Mutational analysis of an antibody Fv designed against an XRE family transcriptional regulator

The target was a transcriptional regulator of the XRE family, or one domain of it, with the sequence: MPGTINLNLIKQLRSKKGFTYGDMASALGLKEPEKYYRREQGKYRFQATELPPLAKKLGIPIEKIFK

The starting Fv, with its heavy (H:) and light (L:) chains each numbered sequentially, was: VH: QVQLVQSGAEVKKPGASVKVSCKASGYTFTDDDMNWVRQAPRQGLEWMGMIEPLDGYTRYAQKFKDRVTMTRDTSTSTVYMELSSLRSEDTAVYYCARDLRNDYNESYMDYWGQGTLVTVSS VL: DIVMTQTPLSLSVTPGQPASISCRSSESLDDDDGDIPLYWYLHKPGQPPQLLIYLVSKRLSGVPDRFSGSGSGTDFTLKISRVEAEDVGVYYCMQEAKFPPTFGGGTKVEIK

The predicted pose of the binder on its target:
């Protein structure tokens, strides 16, 4: 859907860069790797405050994380 | 059409291993993760683990961690579940189930394979 | 692991009458995001399980509106407003709030 987070792209970029779910959780200030895992799987939503560090960690402009 | 076609029934002796396959078609194999769930006779459903076909990442329930290995072959769009050191209580129907992400990034197990009966008997 | 306890274990229903199935978790499934990954499946003999309800109350496409889910915390309910012959089978709740995912023990629904 337009304006939704592109979870497939996020997973592809994380995998290509070799980051673990723990690396990503740390980057977003999440206490556990499971918290990031569930966000990437679509079990929970990313909060708006988490999107800038997500884009920075993945090395892309923030607008690119949206479909 | 999405299809998950599993390998046929198997009869094994205690201590052996079994490897069940699940061939996916009708969607992009690396987009959606695959779960394995089993049901022993007269028992409920039990989640065993999952694999991400994109990179091979796996997570297993603690009960199976030392005996289960899940793998995939992206060239054939097939996932595998291997359970070793079989016991009689491992007699069950084993299902693969695709974890779909819908247009709202909500995910759930929407398509299940037909099931594979594994019988462990002495 | 979170234990999911379903009641009743079985339910015999006159066609056209309502049915209610309870699912209770050993820990709260509430999340800081508000969504609760709690699911309801129907398992008919000879078929794979089929998903009915996801995220507590959302019906999967094609599931009749006589099915409804509700709940929060530790207490969840599946209701069937008018049971039909095709609704016979074993109903399972399942949670994905805390790893590993776990299913309830099942509730058998049959027509009397």

All structures and binding effects reported here were predicted by computation, and none was measured experimentally.

Trial 1 combined H:M50Y, H:D99Y, H:R101K and L:D33V, and was predicted to be severely damaging. In the starting design, H:Asp99 formed a salt bridge with target Lys43, H:Arg101 contacted target Leu7 and Asn8, L:Asp33 rested against target Tyr44, and H:Met50 grazed target Tyr37. The variant could not be placed reliably on the target. Loss of the charge pair with Lys43 was one plausible cause, and the starting design remained the baseline.

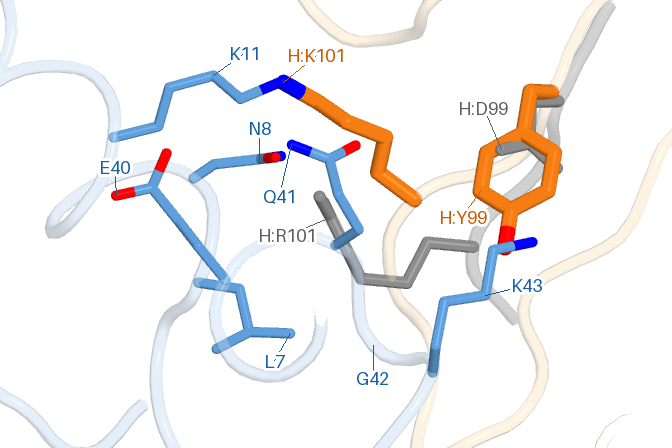
H:R101K and H:D99Y overlaid on the baseline pose near target Leu7, Asn8, Lys11 and Lys43, with old side chains in gray, new ones in orange and target residues in blue. Throughout, dashed lines are the polar contacts of just the one model drawn; the text counts only contacts that most of the models share.

Trial 2 introduced H:D55Q, H:Y57D, L:D32G and L:D33N, giving a far poorer predicted binder. H:Asp55 had hydrogen-bonded to target Ser15, while H:Tyr57 and L:Asp33 had lain against target Tyr21 and Tyr44, respectively. L:Asp32 had no consistent partner. No dependable complex was obtained, possibly because an aromatic contact was removed while charge was redistributed across CDR-H2 and CDR-L1.

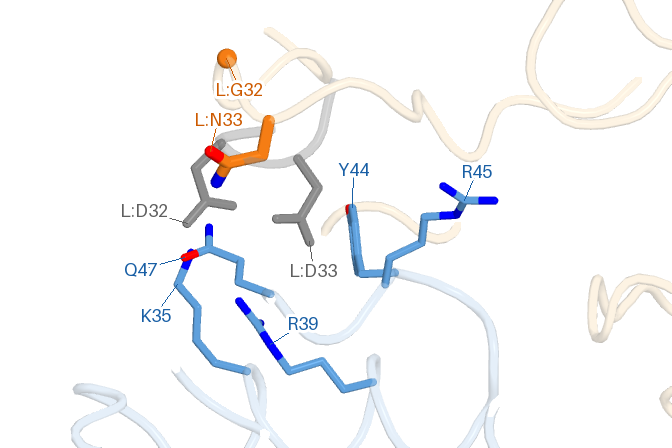
L:D33N and L:D32G superimposed on the baseline pose beside target Lys35, Arg39, Tyr44 and Arg45.

In trial 3, H:D33A, H:R101V and H:D103P were together predicted to be advantageous and formed the new baseline. H:Arg101 had packed against target Leu7 and hydrogen-bonded to Asn8, but it also held a positive charge near target Lys11. The neutral H:Val101 only brushed target Leu7 and Gln41. H:Ala33 gave up a salt bridge to Lys11, and H:Pro103 lightly touched target Thr4 and Lys67.

The surrounding contacts also changed. The H:Asp31 backbone gained a hydrogen bond to target Lys11, H:Glu52 left target Arg14 and Tyr21 and paired with Lys11, and H:Asp55 paired with Arg14. Relief of repulsion near Lys11 may have contributed, although no mutation was tested separately.

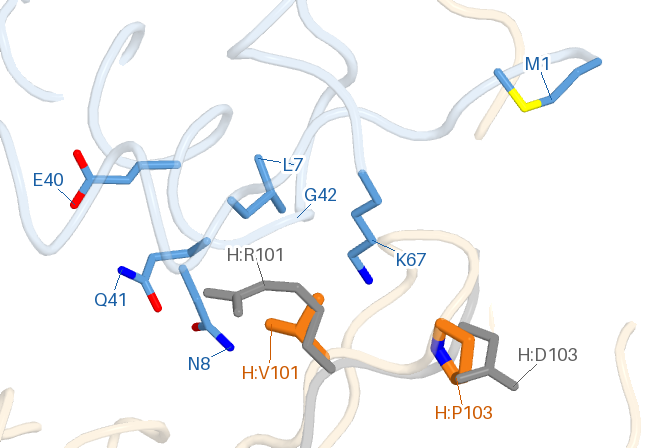
H:R101V and H:D103P with target Met1, Leu7, Asn8, Gln41 and Lys67.

Trial 4 tested H:M50V, H:E106L and L:D33V, a set predicted to be strongly deleterious. H:Met50 and H:Glu106 had made only marginal contact, with target Tyr37 and Gly42. L:Asp33 had been more engaged, packing against target Tyr44 and Arg45 and hydrogen-bonding to the Arg45 backbone. A valine side chain cannot accept such a bond, which may partly explain why no credible binding mode emerged.

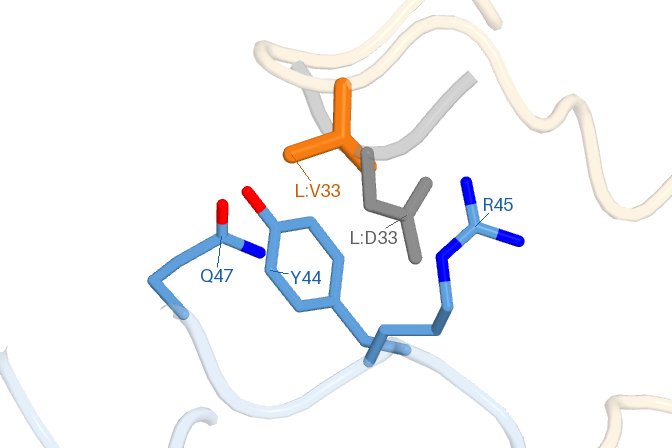
L:D33V placed on the baseline pose next to target Tyr44, Arg45 and Gln47.

H:D55S, H:N105G and L:G34D made the trial 5 variant a much poorer predicted binder. H:Asp55 had formed a salt bridge with target Arg14, H:Asn105 had bonded to the backbone of target Ile5 while resting on Leu7, and L:Gly34 had skimmed target Arg45. The variant's position on the target was uncertain. Serine lacks the charge and glycine the amide used in those contacts, so both heavy-chain loops may have lost an anchor.

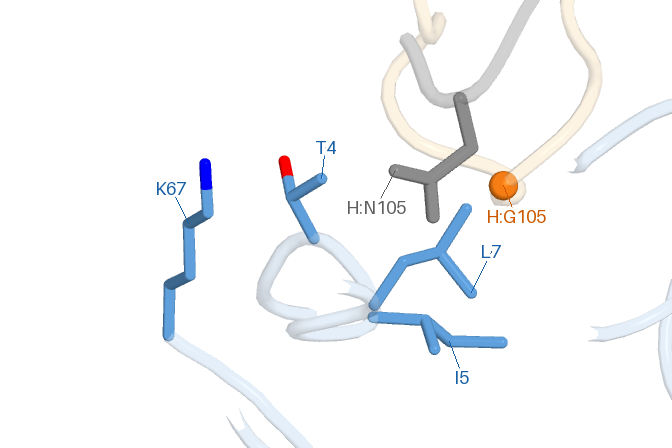
H:N105G with target Thr4, Ile5, Leu7 and Lys67.

Trial 6, comprising H:L54S, H:N105Y and L:D33E, was predicted to be highly damaging and gave no trustworthy complex. H:Leu54 had covered target Lys11, Gln12 and Ser15 with a nonpolar surface that serine cannot supply. Tyrosine may have been too large to replace H:Asn105 at the target Ile5 backbone, and glutamate too long to replace L:Asp33 at target Arg45. These effects could not be separated.

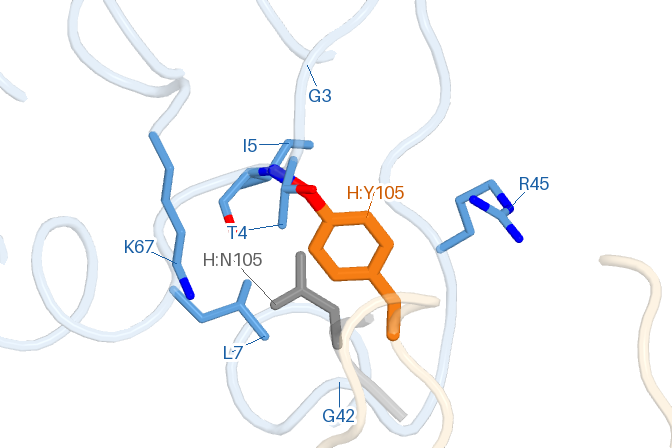
H:N105Y among target Thr4, Ile5, Leu7, Gly42 and Arg45.

Trial 7 made the single mutation H:D55V, which was predicted to be strongly deleterious. The salt bridge from H:Asp55 to target Arg14 disappeared, and the valine settled against target Tyr37 as the Fv shifted. H:Asp31 and H:Leu54 lost their contacts with target Lys11, and L:Asp31 no longer packed against target Tyr44. The carboxylate therefore appeared to help keep the whole interface in register.

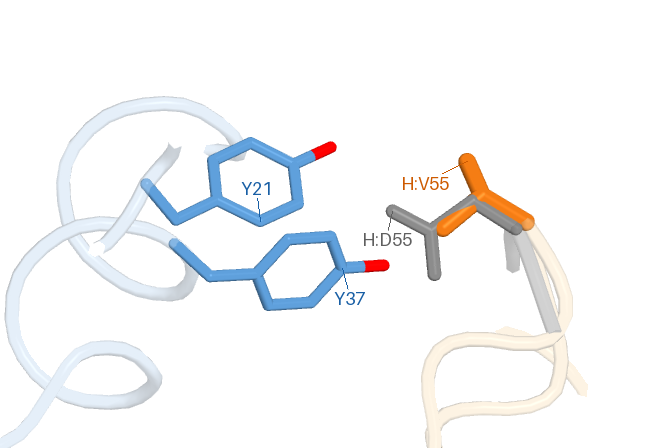
H:D55V near target Tyr21 and Tyr37, with the baseline binder overlaid on the variant's pose.

In trial 8, H:E52N alone produced a far poorer predicted binder. H:Glu52 had formed a salt bridge with target Lys11, hydrogen-bonded to Tyr37 and Gln41, and packed against Tyr37. With asparagine, which is polar but shorter and uncharged, the Fv had no well-defined placement. This suggested that the position needed glutamate's charge, its reach or both.

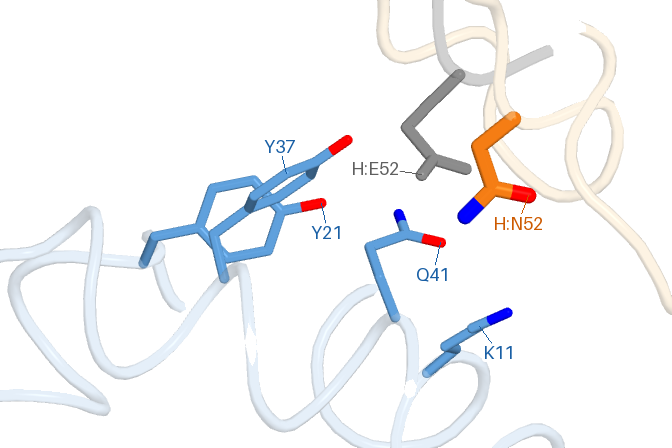
H:E52N with target Lys11, Tyr21, Tyr37 and Gln41.

Trial 9 reversed a charge with L:E96R and was predicted to be severely damaging. L:Glu96 had formed a salt bridge with target Lys43, and its backbone had hydrogen-bonded to target Arg38. In the variant, the Fv adopted a different pose, with L:Arg96 close to the like-charged Arg38. This basic patch of the target seemed unable to accommodate another positive side chain.

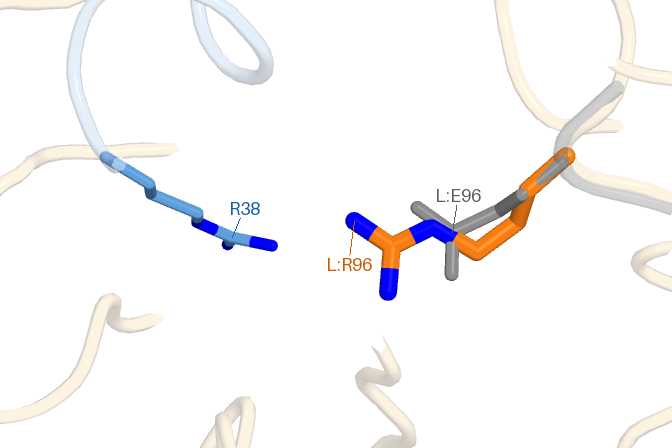
L:E96R and target Arg38, with the baseline binder superimposed on the variant's pose.

Trial 10 brought together H:R59T, H:N105W and L:D33Q, yielding a much poorer predicted binder. H:Arg59 had paired with target Glu34 and leaned on Tyr37, a role that a short, neutral threonine was unlikely to fill. H:Asn105 and L:Asp33, both compact partners for the target backbone, were replaced by larger residues. The modelled complex was too uncertain to show which change mattered most.

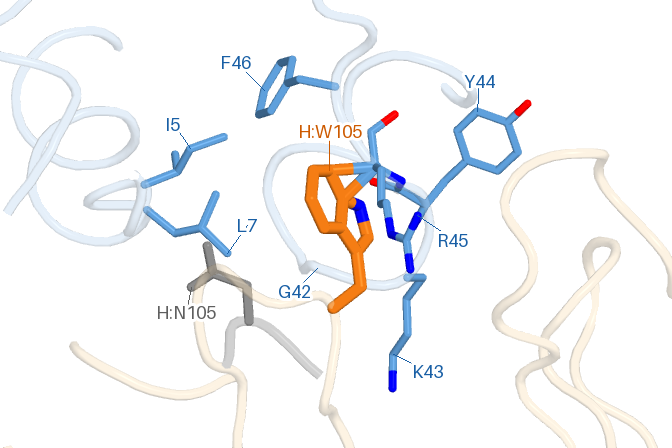
H:N105W with target Ile5, Leu7 and the segment from Gly42 to Phe46.

In trial 11, L:E96D was predicted to be beneficial and was carried into the baseline. L:Asp96 kept the glutamate's salt bridge and packing with target Lys43 and its backbone hydrogen bond to target Arg38. It added a salt bridge to Arg38, and L:Tyr39 gained a hydrogen bond to Lys43. The shorter side chain apparently placed the same negative charge where both basic residues could reach it, consistent with the effect of reversing that charge in trial 9.

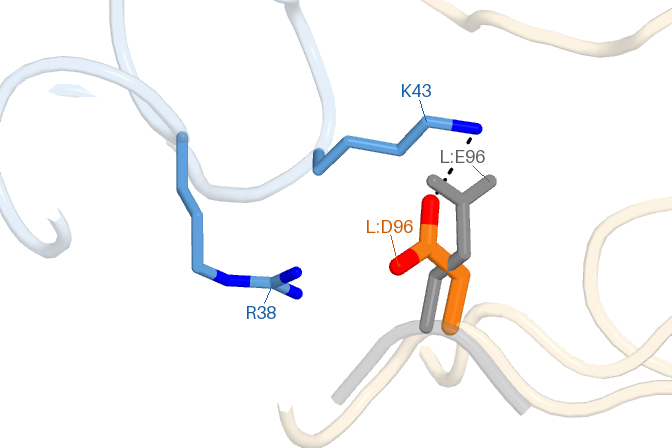
L:E96D with target Arg38 and Lys43.

Trial 12 applied L:D30L, L:D32E, L:P37L and L:A97S, and the result, a better predicted binder, became the baseline. L:Leu37 packed against target Lys43, which the proline had only grazed, while L:Leu30, like its predecessor, had no stable contact. L:Glu32 lost a hydrogen bond to target Tyr44, and L:Ser97 lost a backbone bond to target Arg38.

Elsewhere, H:Asp55 gained a hydrogen bond to target Tyr21. H:Ser107 lost its bonds to target Gln41 and Lys43, and the L:Asp33 side chain lost its bond to the target Arg45 backbone. Nonpolar packing along Lys43 may have offset these losses, but the contacts did not clearly explain the gain.

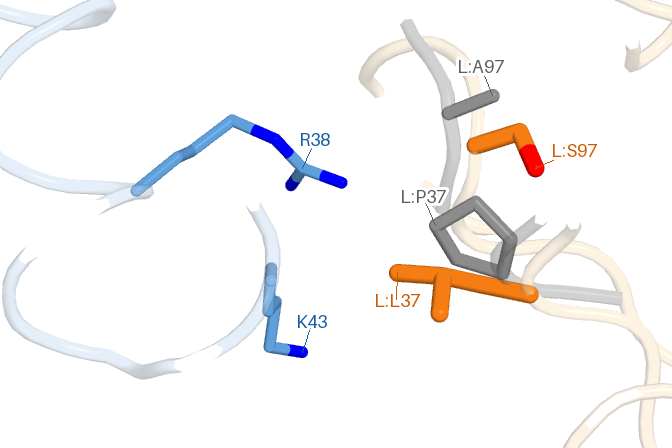
L:P37L and L:A97S beside target Arg38 and Lys43.

The trial 13 mutations, H:D31I, H:D32E and H:S107D, were predicted to be highly deleterious. H:Ile31 retained the backbone bond to target Lys11 and added packing against Asn8, whereas neither H:Glu32 nor H:Asp107 engaged the target consistently. New contacts arose, including a salt bridge from L:Asp31 to target Lys35, but H:Glu52 lost its bridge to Lys11 and H:Asp55 its bond to target Tyr21. Disruption of these CDR-H2 contacts may have outweighed the additions.

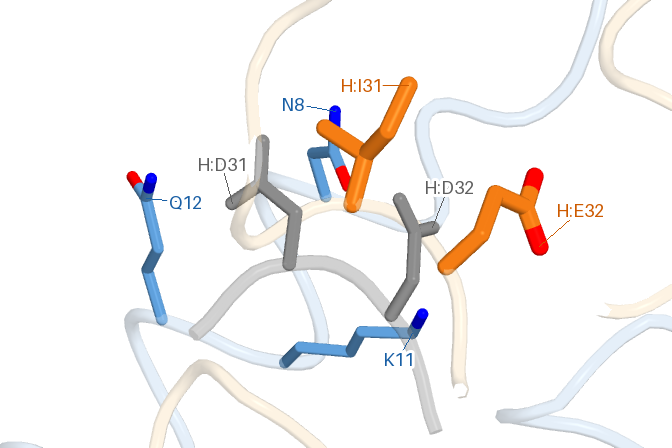
H:D31I and H:D32E with target Asn8, Lys11 and Gln12.

With H:Y57I, H:R59Y, L:D31L and L:E32H, trial 14 gave a far poorer predicted binder that could not be positioned with confidence. H:Tyr57 had lain against target Tyr21 and Tyr37, and H:Arg59 against Glu34 and Tyr37. L:Asp31 had packed against target Tyr44, while L:Glu32 just reached target Gln47. Removal of the H:Tyr57 ring and of the salt bridge from H:Arg59 to Glu34 offered a plausible, though not isolated, explanation.

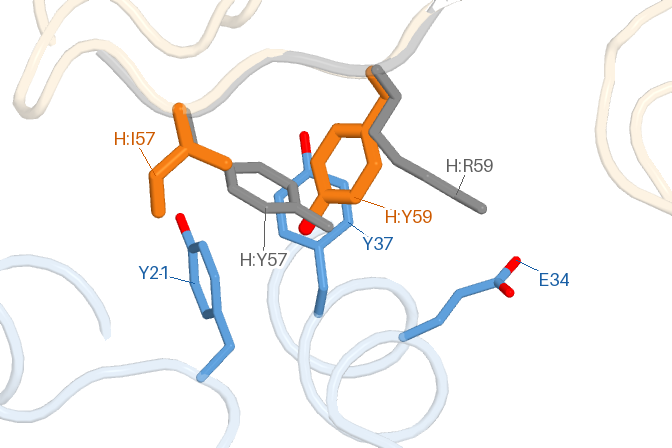
H:R59Y and H:Y57I overlaid on the baseline pose with target Tyr21, Glu34 and Tyr37.

Trial 15 combined H:N105G with the reversions H:P103D and L:L37P, and was predicted to be severely damaging. H:Gly105 lost the hydrogen bond to the target Ile5 backbone and most of the contact with Leu7, and L:Pro37 scarcely reached target Lys43. H:Asp103 exchanged packing against target Met1 and a backbone bond to Lys67 for a salt bridge with Lys67. That bridge and the restored hydrogen bonds of H:Ser107 apparently did not compensate for the looser fit.

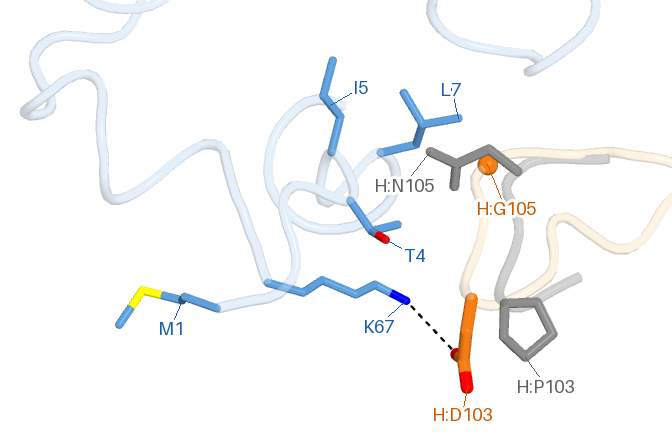
H:N105G and H:P103D near target Met1, Ile5, Leu7 and Lys67.

Trial 16 examined L:D33A alone, which gave a poorer predicted binder. In this baseline, L:Asp33 formed salt bridges with target Lys35 and Arg39, packed against Tyr44 and shared a main-chain hydrogen bond with Arg45. Alanine kept a backbone bond to Arg45 and packed against it, but could not pair with either charge. New contacts from H:Met50, L:Glu32 and L:Ser97 did not make up the difference, suggesting that the carboxylate itself contributed.

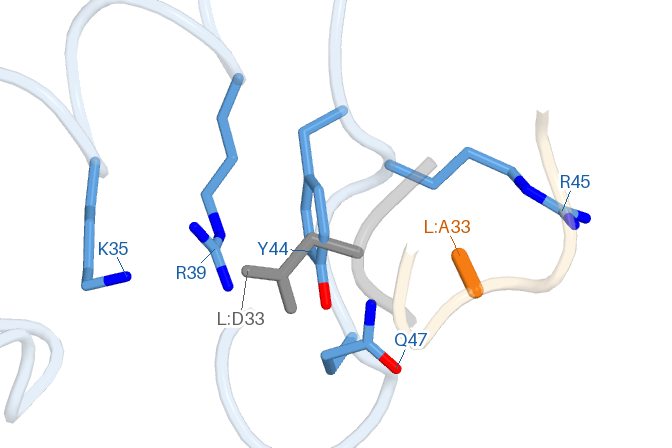
L:D33A with target Lys35, Arg39, Tyr44 and Arg45.

In trial 17, H:D31W, H:V101N, L:D33L and L:D35Y were predicted to be strongly deleterious, and no reliable complex resulted. H:Asp31 had contacted target Lys11 through its backbone, and H:Val101 had touched the target only lightly. The light-chain mutations removed the acidic partners of target Lys35 and Arg39 (L:Asp33) and of target Arg45 (L:Asp35). Bulky, uncharged residues probably suited this basic surface poorly, although the heavy-chain changes may also have contributed.

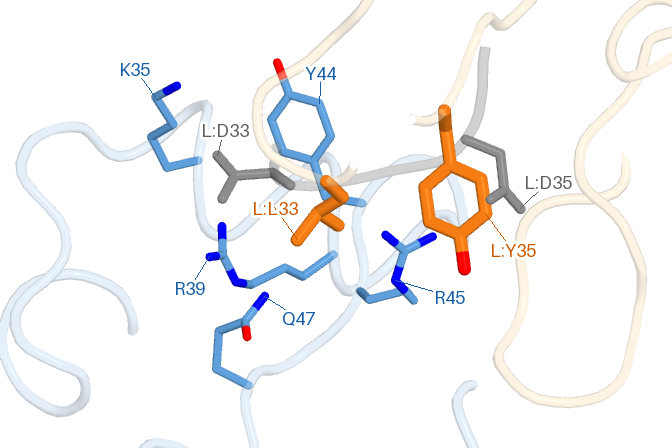
L:D33L and L:D35Y placed on the baseline pose near target Lys35, Arg39, Tyr44 and Arg45.

Trial 18 trimmed side chains with H:L54V, H:Y104F and L:S97G, and was predicted to be damaging. H:Val54 still packed against target Lys11 but no longer against Ser15. H:Phe104 lost the tyrosine's contact with target Met1, and L:Gly97 kept a glancing contact with target Arg38 but not with Tyr44. Small losses of packing seemed to have accumulated.

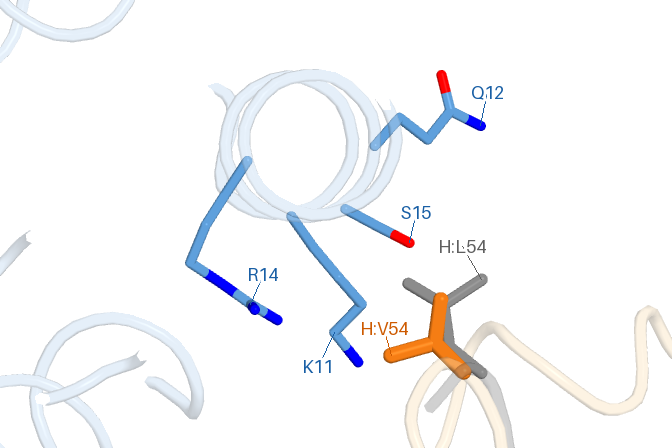
H:L54V with target Lys11, Gln12, Arg14 and Ser15.

The best design overall was that of trial 12, a far better predicted binder than the starting Fv, with a confidently modelled interface. It carried H:D33A, H:R101V, H:D103P, L:D30L, L:D32E, L:P37L, L:E96D and L:A97S, and its sequence was: VH: QVQLVQSGAEVKKPGASVKVSCKASGYTFTDDAMNWVRQAPRQGLEWMGMIEPLDGYTRYAQKFKDRVTMTRDTSTSTVYMELSSLRSEDTAVYYCARDLVNPYNESYMDYWGQGTLVTVSS VL: DIVMTQTPLSLSVTPGQPASISCRSSESLLDEDGDILLYWYLHKPGQPPQLLIYLVSKRLSGVPDRFSGSGSGTDFTLKISRVEAEDVGVYYCMQDSKFPPTFGGGTKVEIK

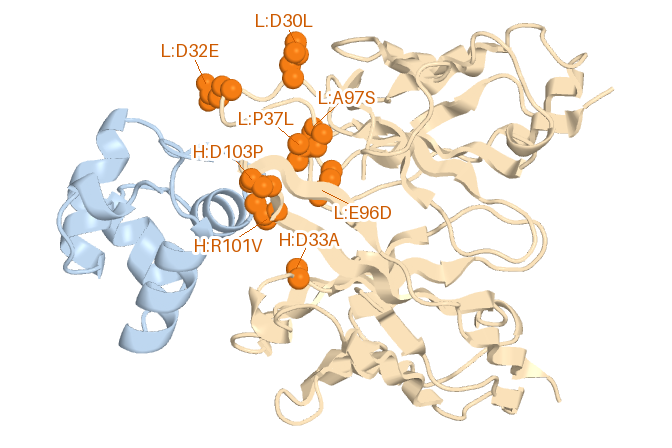
The final complex, with the target in pale blue, the binder in pale orange and side chains that differ from the start as orange spheres.

Taken together, the predictions favored a binder that met this target's lysines and arginines with acidic side chains of suitable length. Single mutations gave the clearest support for H:Glu52 facing target Lys11, H:Asp55 facing Arg14, L:Asp33 facing Lys35 and Arg39, and L:Asp96 facing Arg38 and Lys43, where aspartate was preferred to glutamate. The final model also paired H:Asp99, L:Asp35 and H:Arg59 with target Lys43, Arg45 and Glu34, respectively.

Around these charges, the predictions favored close packing, although the evidence came only from combined mutations. The preferred residues were leucines at H:54 and L:37 against target Lys11 and Lys43, the aromatic H:Tyr57 against target Tyr21 and Tyr37, H:Pro103 and H:Tyr104 against target Met1, and the compact amide of H:Asn105 at the target Ile5 backbone. The predictions disfavored neutralizing the key acids or placing a positive charge near target Arg38 and Lys43. Less directly, they argued against a positive charge near target Lys11, glycine or a large aromatic residue at H:105, and shorter side chains at the packing positions.